# Tuning an antibody against a DNA alkylation repair protein

The target is a DNA alkylation repair protein from the Chryseobacterium group.

Target sequence: MLAKAFDHHCSITGYEQSLPKIKTWLNDSNANVKRAVIEGFRICMGRPYFKEHPKVAIHLISAHRSEDSEYLRKSVGNALRDIGKKHPAEVSEELAT

Starting antibody Fv, numbered sequentially along each chain: VH: EVQLVESGGGLVKPGGSLKLSCTASGFTYGNDEESWVRQTPEKRLEWVAFIFEPFGLIYYPDTVKGRFTISRDNAENTLYLQMSSLKSEDTAIYYCARSDEHPYDYWGLGTTLTVSS VL: DIQMTQSPSSLSASLGGRVTITCKASQDINDQLAWYQHKPGKGPRLLIHYADILQPGIPSRFSGSGSGRDYSFSISNLEPEDVATYYCLQDSLGPSFGAGTKLELK

Predicted starting complex, target first:
């Protein structure tokens, strides 16, 4: 539910235009706010802006791979696994650095 | 300790309305996934309303869309489900549930709605 | 939406025995599957999240496994308190529950 609701929000605002708010939310103290954004990327990566700029999302997601919340870390792992199916080189490059 | 307590269930005629409440304790409110989930007489569990307060995200399945409204009062630590145009197939035990560290890791005890002539 | 097919609908087993319940998803859910126990008069209780990770305080006789679309839940050394209805839930792209499995003791 969370992924669909987040994607709907971004579709109304515009995907590139949502980036400042996305970055703000990824710095929230509540791990579930960060998780909402990460889960949303699982759908948003199929949208035109992020298809053309996959590294934007990959960087934002991978920055949270060591978070204290297990639920958030699982969401990060699942998002990178999903993205890696379509952008294997970009995900591999990110995880190597 | 987290507790969720639902209230407001009862017997309603078809076409009627009812408002359910869920009061939470032992929890800092805001920034959480909250849902209403119902158990039908056939023992099926069905999600019927979703709210993620931090983004103002609200979502309903088509079966209740336009009839049910989820809302939250942070000052009262209370989640609401306003139901209208009730049908016999809305008869169920209604639970509030939260996803904090895991999917639906907190549930209330349930409140029963019966829609019958 | 993702459909969950849970089997069997009911089970009868002996104390000390072992049972297995399965859930099949209509598409890959990336291990985002949870198992719940439900007893009358109580709310559902989360037992296992992310397919195979036990919640704190849940006995190790409960276990989960699977990946992709196919998931299993097992109870070994059955005890009287295990009489309940069990549900799977996928939470990948919106929640959907399995139809439930009623467990009874012989």
């Amino acid at each position: 539910m969370l992924a669909k609701a987040f994607d709907h929000h971004c579709s109304i605002t515009g995907y590139e235009q949502s980036l400042p708010k996305i970055k703000t939310w990824l710095n929230d103290s509540n791990a579930n706010v960060k998780r909402a954004v990460i889960e949303g990327f699982r759908i948003c990566m199929g949208r035109p802006y992020f298809k053309e700029h996959p590294k934007v999302a990959i960087h934002l997601i991978s920055a949270h791979r060591s978070e204290d919340s297990e639920y958030l870390r699982k969401s990060v792992g699942n998002a990178l696994r999903d993205i890696g199916k379509k952008h294997p080189a970009e995900v591999s490059e990110e995880l190597a650095t | 300790e987290v507790q969720l307590v639902e209230s407001g269930g009862g017997l309603v005629k078809p076409g009627g309305s009812l408002k359910l409440s869920c009061t939470a304790s032992g929890f800092t409110y805001g920034n959480d996934e909250e849902s209403w989930v119902r158990q039908t007489p056939e023992k099926r569990l069905e999600w019927v309303a979703f709210i993620f307060e931090p983004f103002g995200l609200i979502y309903y399945p088509d079966t209740v869309k336009g009839r049910f409204t989820i809302s939250r009062d942070n000052a009262e630590n209370t989640l609401y489900l306003q139901m209208s145009s009730l049908k016999s197939e809305d008869t169920a035990i209604y639970y509030c549930a939260r996803s904090d560290e895991h999917p639906y890791d907190y549930w209330g005890l349930g409140t029963t709605l019966t829609v019958s002539s | 939406d993702i459909q969950m097919t849970q089997s069997p609908s009911s089970l009868s087993a002996s104390l000390g025995g072992r049972v297995t319940i399965t859930c099949k998803a209509s598409q890959d859910i990336n291990d985002q599957l949870a198992w719940y126990q439900h007893k009358p008069g109580k709310g559902p209780r989360l037992l296992i999240h992310y397919a195979d990770i036990l919640q704190p305080g849940i006995p190790s006789r409960f276990s989960g496994s699977g990946s992709g679309r196919d998931y299993s839940f097992s109870i070994s050394n059955l005890e009287p308190e295990d009489v309940a209805t069990y549900y799977c839930l996928q939470d990948s792209l919106g929640p959907s529950f399995g139809a439930g499995t009623k467990l009874e003791l012989k």

All structures and binding outcomes here are computer predictions, not measurements.

## 1. Heavy N31L, F50W, F52Y and S99R

Q: Does predicted binding go down after these mutations?

A: Yes, sharply, and the model finds no reliable pose. In the starting design, heavy Phe50 and Phe52 in CDR-H2 cover a largely hydrophobic target patch including Met1, Leu2, Ala5 and Val33, while heavy Asn31 hydrogen-bonds to target Asn30. Larger rings may crowd that patch, but no single mutation can be blamed.

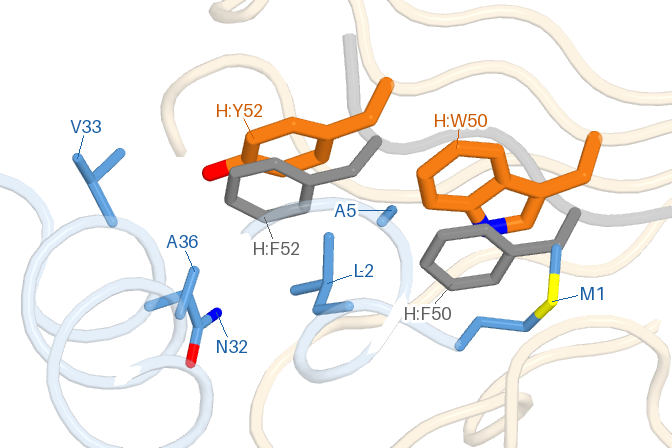
Heavy F52Y and F50W near target Met1, Leu2, Ala5 and Val33, with old side chains gray, new ones orange and target residues blue. In every panel, a dashed line is a polar contact in that particular model; the description keeps to bonds found in a majority of the models.

## 2. Heavy G30R and F52L, light Y50R and S92L

Q: Is this variant predicted to be a stronger binder?

A: No, much weaker, with no dependable pose. It gives up the heavy Phe52 ring and the hydroxyls of light Tyr50 and Ser92, residues that hydrogen-bond to target Asn78 and Arg42, respectively. Those losses may add up.

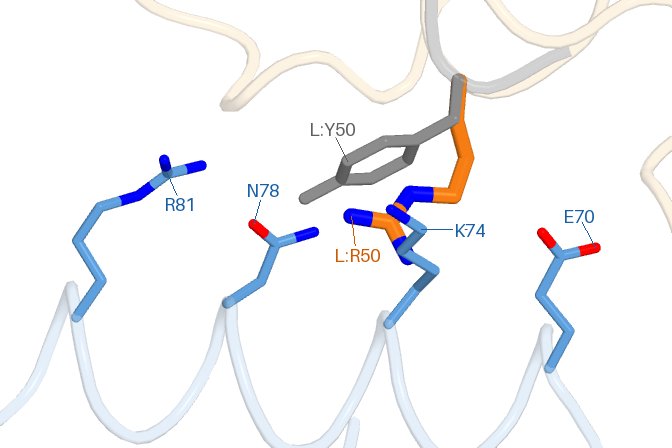
Light Y50R laid onto the earlier pose, near target Glu70, Lys74, Asn78 and Arg81.

## 3. Light L93S and G94N

Q: Is this pair predicted to be beneficial, detrimental or neutral?

A: Strongly beneficial. In CDR-L3, light Leu93 lay against target Ile43 and made a backbone hydrogen bond to target Lys4. Its serine replacement only grazes the target, but light Asn94 now bonds to Lys4. The pose shifts, bringing heavy Phe55 against target Ala5 and His9, so the gain may come from reseating the antibody. This becomes the best design so far.

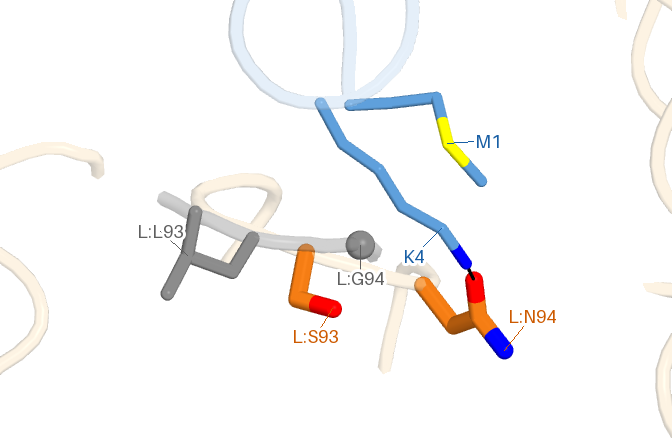
Light L93S and G94N near target Met1 and Lys4, with the old binder laid onto the new pose.

## 4. Heavy F55L, S99R and P103L, light Y50N

Q: Would these mutations strengthen the modelled grip?

A: No, they weaken it greatly. Heavy Leu55 reaches less of the target than phenylalanine did, and light Asn50 loses tyrosine's hydrogen bonds to target Glu39 and Asn78. Heavy Arg99 puts a positive charge beside target Arg35, which probably adds repulsion.

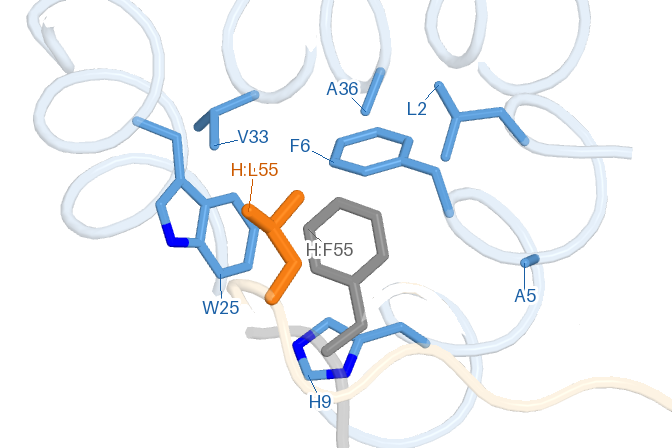
Heavy F55L near target Ala5, Phe6, His9, Trp25 and Val33.

## 5. Heavy Y29L, F55Y and Y59R, light D31T

Q: Does predicted binding fall with this set?

A: Yes, steeply, and the pose becomes uncertain. Heavy Tyr59 lay along target Met1, Lys4, Ala5 and His8, where arginine could be repelled by the lysine. Light Thr31 also cannot keep aspartate's salt bridge to target Lys74. Either might contribute.

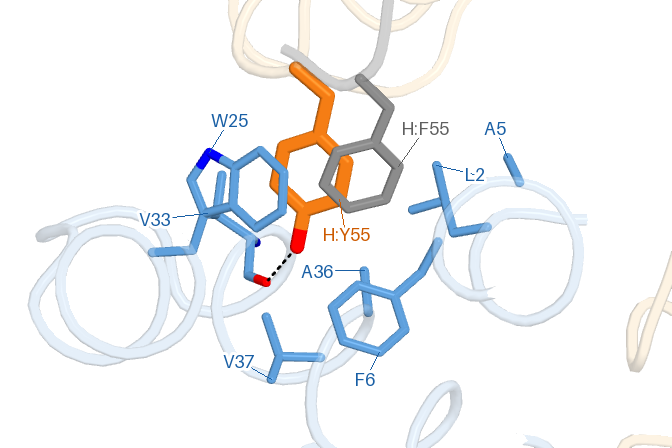
Heavy F55Y near target Ala5, Phe6, Trp25 and Ala36.

## 6. Heavy Y29S, E33P, F55Y and E101K

Q: Is this design expected to bind more strongly?

A: Yes, stronger. Heavy Tyr55 rests against target Trp25 and Val33 and hydrogen-bonds to target Asp28, suiting a spot where hydrophobic surface meets polar. Heavy Pro33 trades a salt bridge with target Arg35 for contact with target Asn32, while heavy Lys101 gains a backbone hydrogen bond to that arginine.

Heavy F55Y also appears in design 5, so its companions evidently matter. All four mutations carry forward into the best design so far.

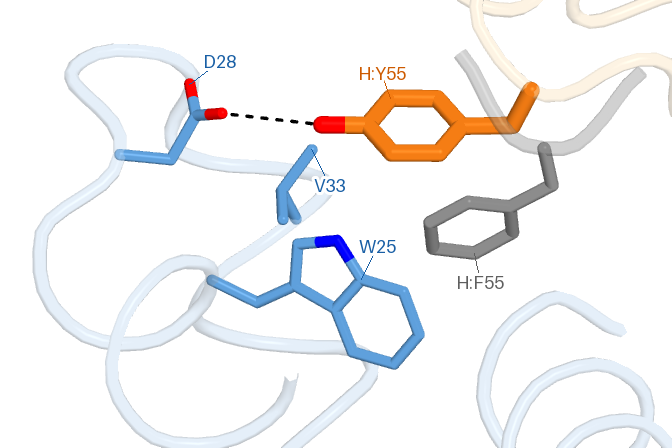
Heavy F55Y near target Trp25, Asp28 and Val33, with the old binder laid onto the new pose.

## 7. Heavy D100Q, light I53D, D91F and S93E

Q: Which label fits the prediction: beneficial, detrimental or neutral?

A: Very detrimental, with no convincing pose. Light Ile53 sat against target Glu70, Tyr71 and Lys74, and aspartate there could be repelled by the glutamate. Light Phe91 also adds bulk where the backbone bonded to target Met1.

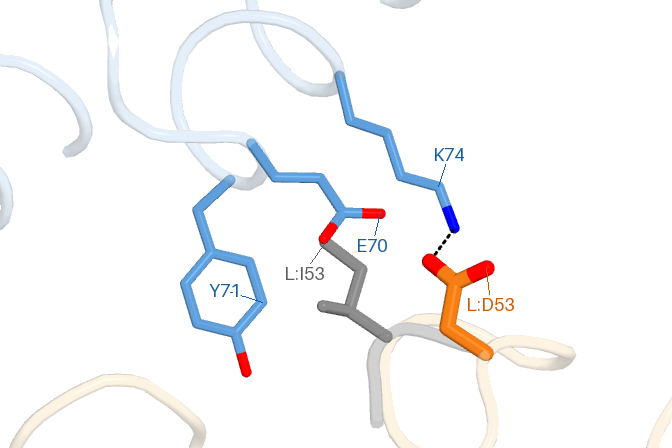
Light I53D near target Glu70, Tyr71 and Lys74.

## 8. Heavy P103E and light N30Y

Q: Would this pair tighten the predicted hold on the target?

A: No, it loosens it. Heavy Glu103 replaces proline's contacts with target Arg35 and Tyr71 with a salt bridge to the arginine. Light Tyr30 keeps the backbone hydrogen bond to target Arg42 and also reaches target Ile43. These plausible contacts do not explain the decline.

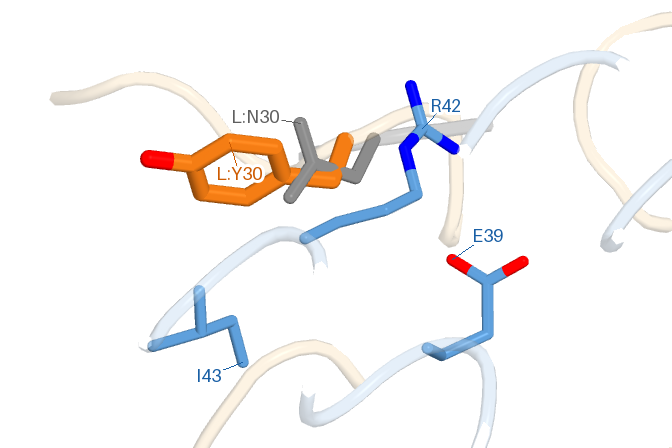
Light N30Y near target Glu39, Arg42 and Ile43.

## 9. Heavy N31D and Y59N, light D31G and Y50G

Q: Does computed binding drop after these mutations?

A: Yes, a long way. Light Asp31 formed a salt bridge with target Arg42, and light Tyr50 hydrogen-bonded to target Glu39, Arg42 and Asn78 while lying against target Tyr71 and Lys74. Neither glycine makes lasting contact, and the pose shifts. Stripping those side chains is the likeliest cause.

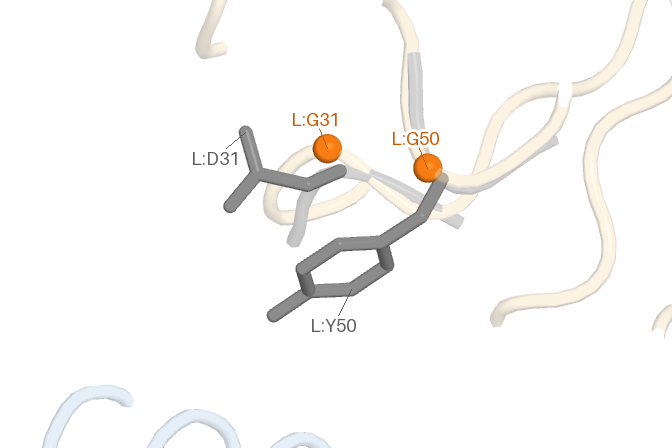
Light Y50G and D31G, with the old binder laid onto the new pose and no target residue close enough to draw.

## 10. Heavy P33W, F50Y and S99T, light Y50F

Q: Is this variant a stronger binder in the model?

A: No, far weaker, and it cannot be placed reliably. Light Phe50 lacks the hydroxyl that suited the polar target residues Glu39, Arg42 and Asn78. Heavy Trp33 and Tyr50 may also crowd target Asn32 and Leu2, respectively.

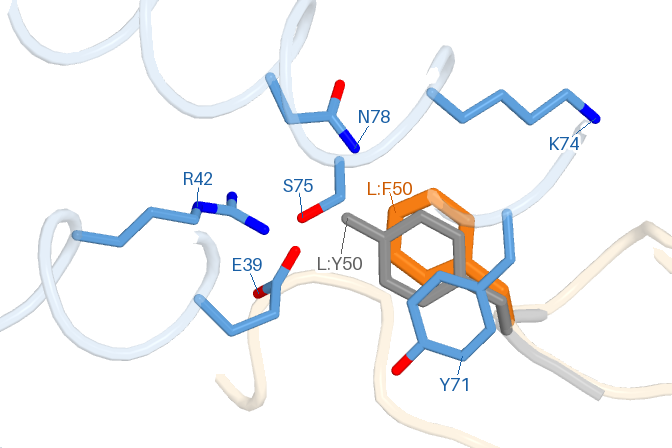
Light Y50F laid onto the earlier pose, near target Glu39, Arg42, Tyr71 and Asn78.

## 11. Heavy G56D and light Q32N

Q: Beneficial, detrimental or neutral for predicted binding?

A: Heavily detrimental. Light Asn32 gains a hydrogen bond to target Arg35, while heavy Lys101 loses its own. Heavy position 56 makes no consistent target contact before or after. The contacts explain little, though CDR-H2 may need glycine's flexibility to hold its shape.

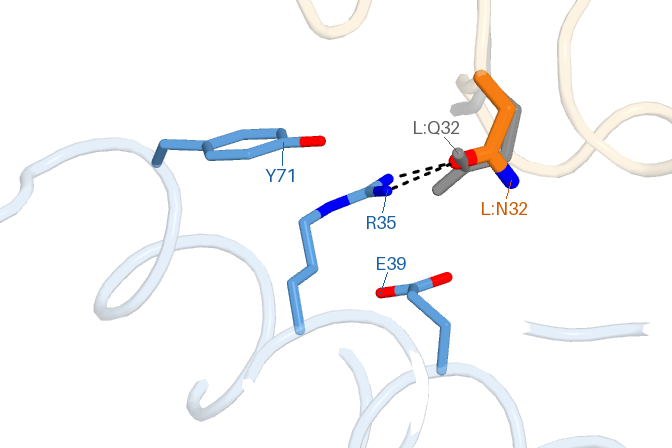
Light Q32N near target Arg35, Glu39 and Tyr71.

## 12. Heavy K101Y and light I53F

Q: Would these aromatic residues strengthen the predicted grip?

A: No, it weakens considerably. Light Phe53 meets the same target residues as isoleucine did. Heavy Tyr101 only brushes the target and loses the backbone hydrogen bond to target Arg35, which heavy Pro103 also stops touching. A less snug CDR-H3 may be responsible.

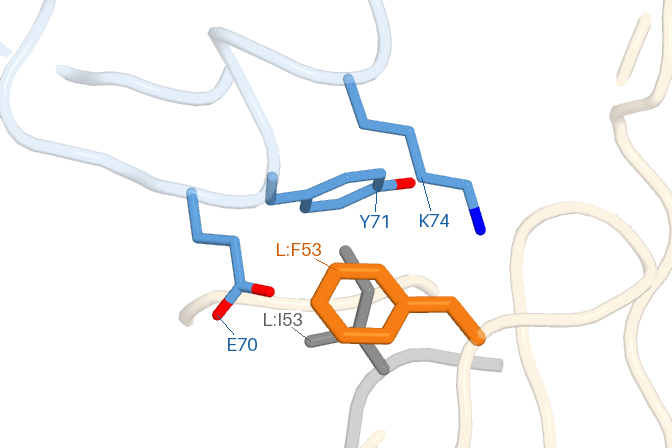
Light I53F near target Glu70, Tyr71 and Lys74.

## 13. Heavy N31A, F50I and Y55Q, light S93H

Q: Does modelled binding decline here?

A: Yes, greatly. Heavy Ala31 loses the hydrogen bond to target Asn30, and heavy Ile50 no longer reaches target Leu2. Heavy Gln55 bonds to target Trp25 but gives up target Asp28 and Val33. A new backbone bond from light His93 to target Met1 apparently cannot compensate.

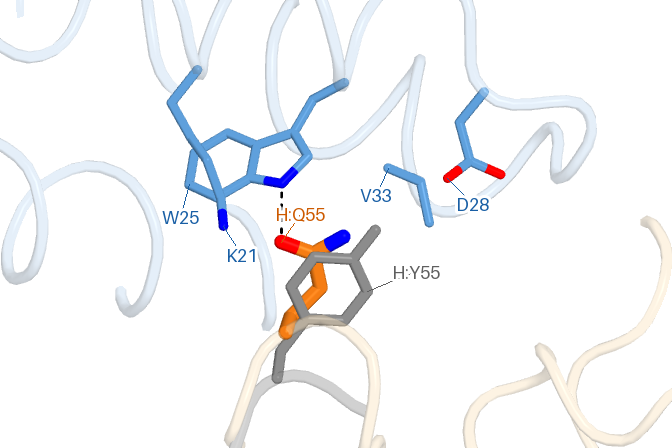
Heavy Y55Q near target Trp25, Asp28 and Val33.

## 14. Heavy P103E, light N30Y, N94D and P95E

Q: Is this design predicted to bind more tightly?

A: Yes, more tightly. The pose shifts: light Tyr30 now lies across target Arg42, Asn78 and Asp82, hydrogen-bonding to the latter two, and heavy Glu103 bonds to target Tyr71. Light Asp94 moves from target Met1 to Lys4, while light Glu95 stays against Met1.

Only light N94D and P95E distinguish this from design 8, so together they turn a predicted loss into a gain. Their negative charges may suit the target's positive amino-terminal region, although no salt bridge appears there. This becomes the best design so far.

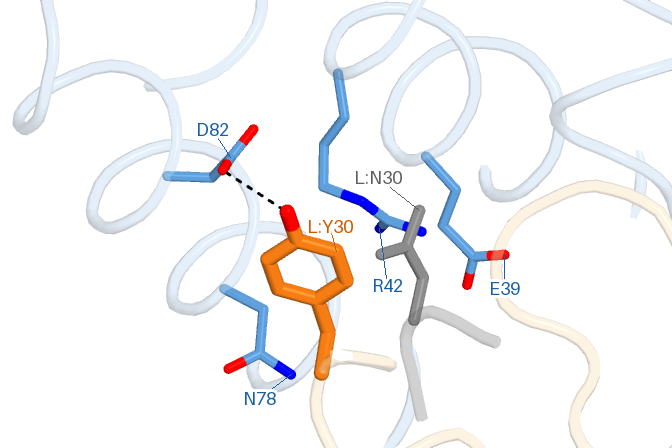
Light N30Y near target Glu39, Arg42, Asn78 and Asp82.

## 15. Heavy N31K, light Y30Q, Y50R and S92N

Q: Is the expected effect beneficial, detrimental or neutral?

A: Neutral, so the best design so far stays. Light Gln30 keeps target Asn78 but loses target Asp82. Light Arg50 forms a salt bridge with target Glu39, yet sits near the like-charged target Arg35. Heavy Lys31 and light Asn92 preserve their backbone hydrogen bonds. Gains and losses may cancel.

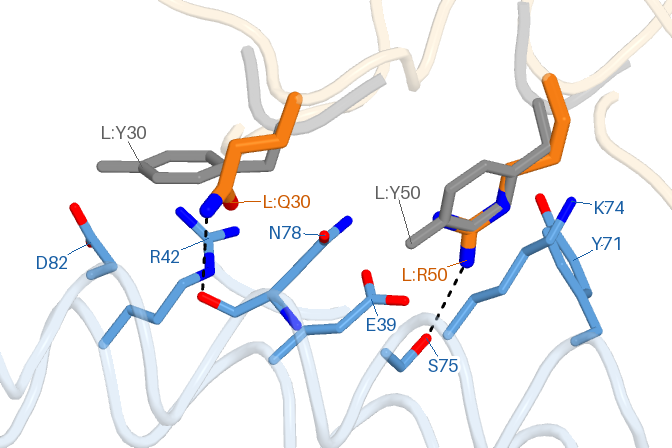
Light Y50R and Y30Q near target Glu39, Tyr71, Lys74, Asn78 and Asp82.

## What this target wants

Design 14 is the overall best, combining the mutations of designs 3, 6 and 14. It is predicted to bind far better than the start, with a confidently modelled interface.

Final sequence: VH: EVQLVESGGGLVKPGGSLKLSCTASGFTSGNDPESWVRQTPEKRLEWVAFIFEPYGLIYYPDTVKGRFTISRDNAENTLYLQMSSLKSEDTAIYYCARSDKHEYDYWGLGTTLTVSS VL: DIQMTQSPSSLSASLGGRVTITCKASQDIYDQLAWYQHKPGKGPRLLIHYADILQPGIPSRFSGSGSGRDYSFSISNLEPEDVATYYCLQDSSDESFGAGTKLELK

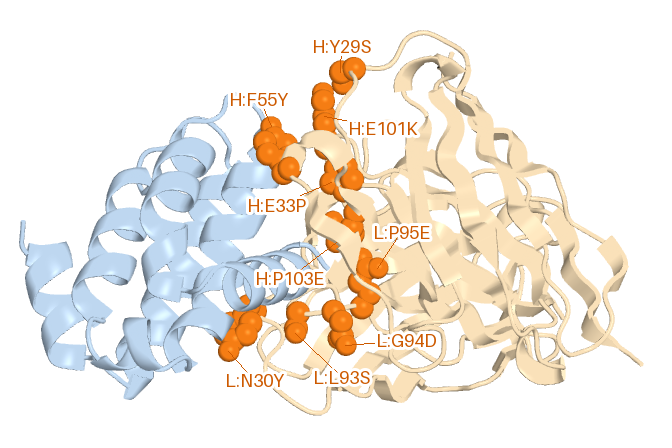
The final complex, with the target pale blue, the binder pale orange and side chains that differ from the start as orange spheres.

The predictions favor aromatic and hydrophobic side chains over target Met1, Leu2, Ala5, Trp25 and Val33, supplied by heavy Trp47, Phe50, Phe52, Tyr55, Leu57 and Tyr59. At heavy 55, they favor a ring, with tyrosine also reaching target Asp28.

On the target's polar face, from Arg42 to Asp82, they favor side chains that both cover surface and hydrogen-bond, such as light Tyr30 and Tyr50, though glutamine and arginine there are tolerated in one design. Near target Met1 and Lys4, they favor a small light Ser93 followed by an acidic pair. Light Asp28 and Asp91 supply salt bridges to target Lys85 and Arg35.

The predictions argue against replacing heavy Phe50 or Phe52, shrinking light Tyr50, or putting arginine at heavy 99. Each accompanies large predicted losses, but always alongside other mutations, so these cautions apply most firmly to the combinations tried.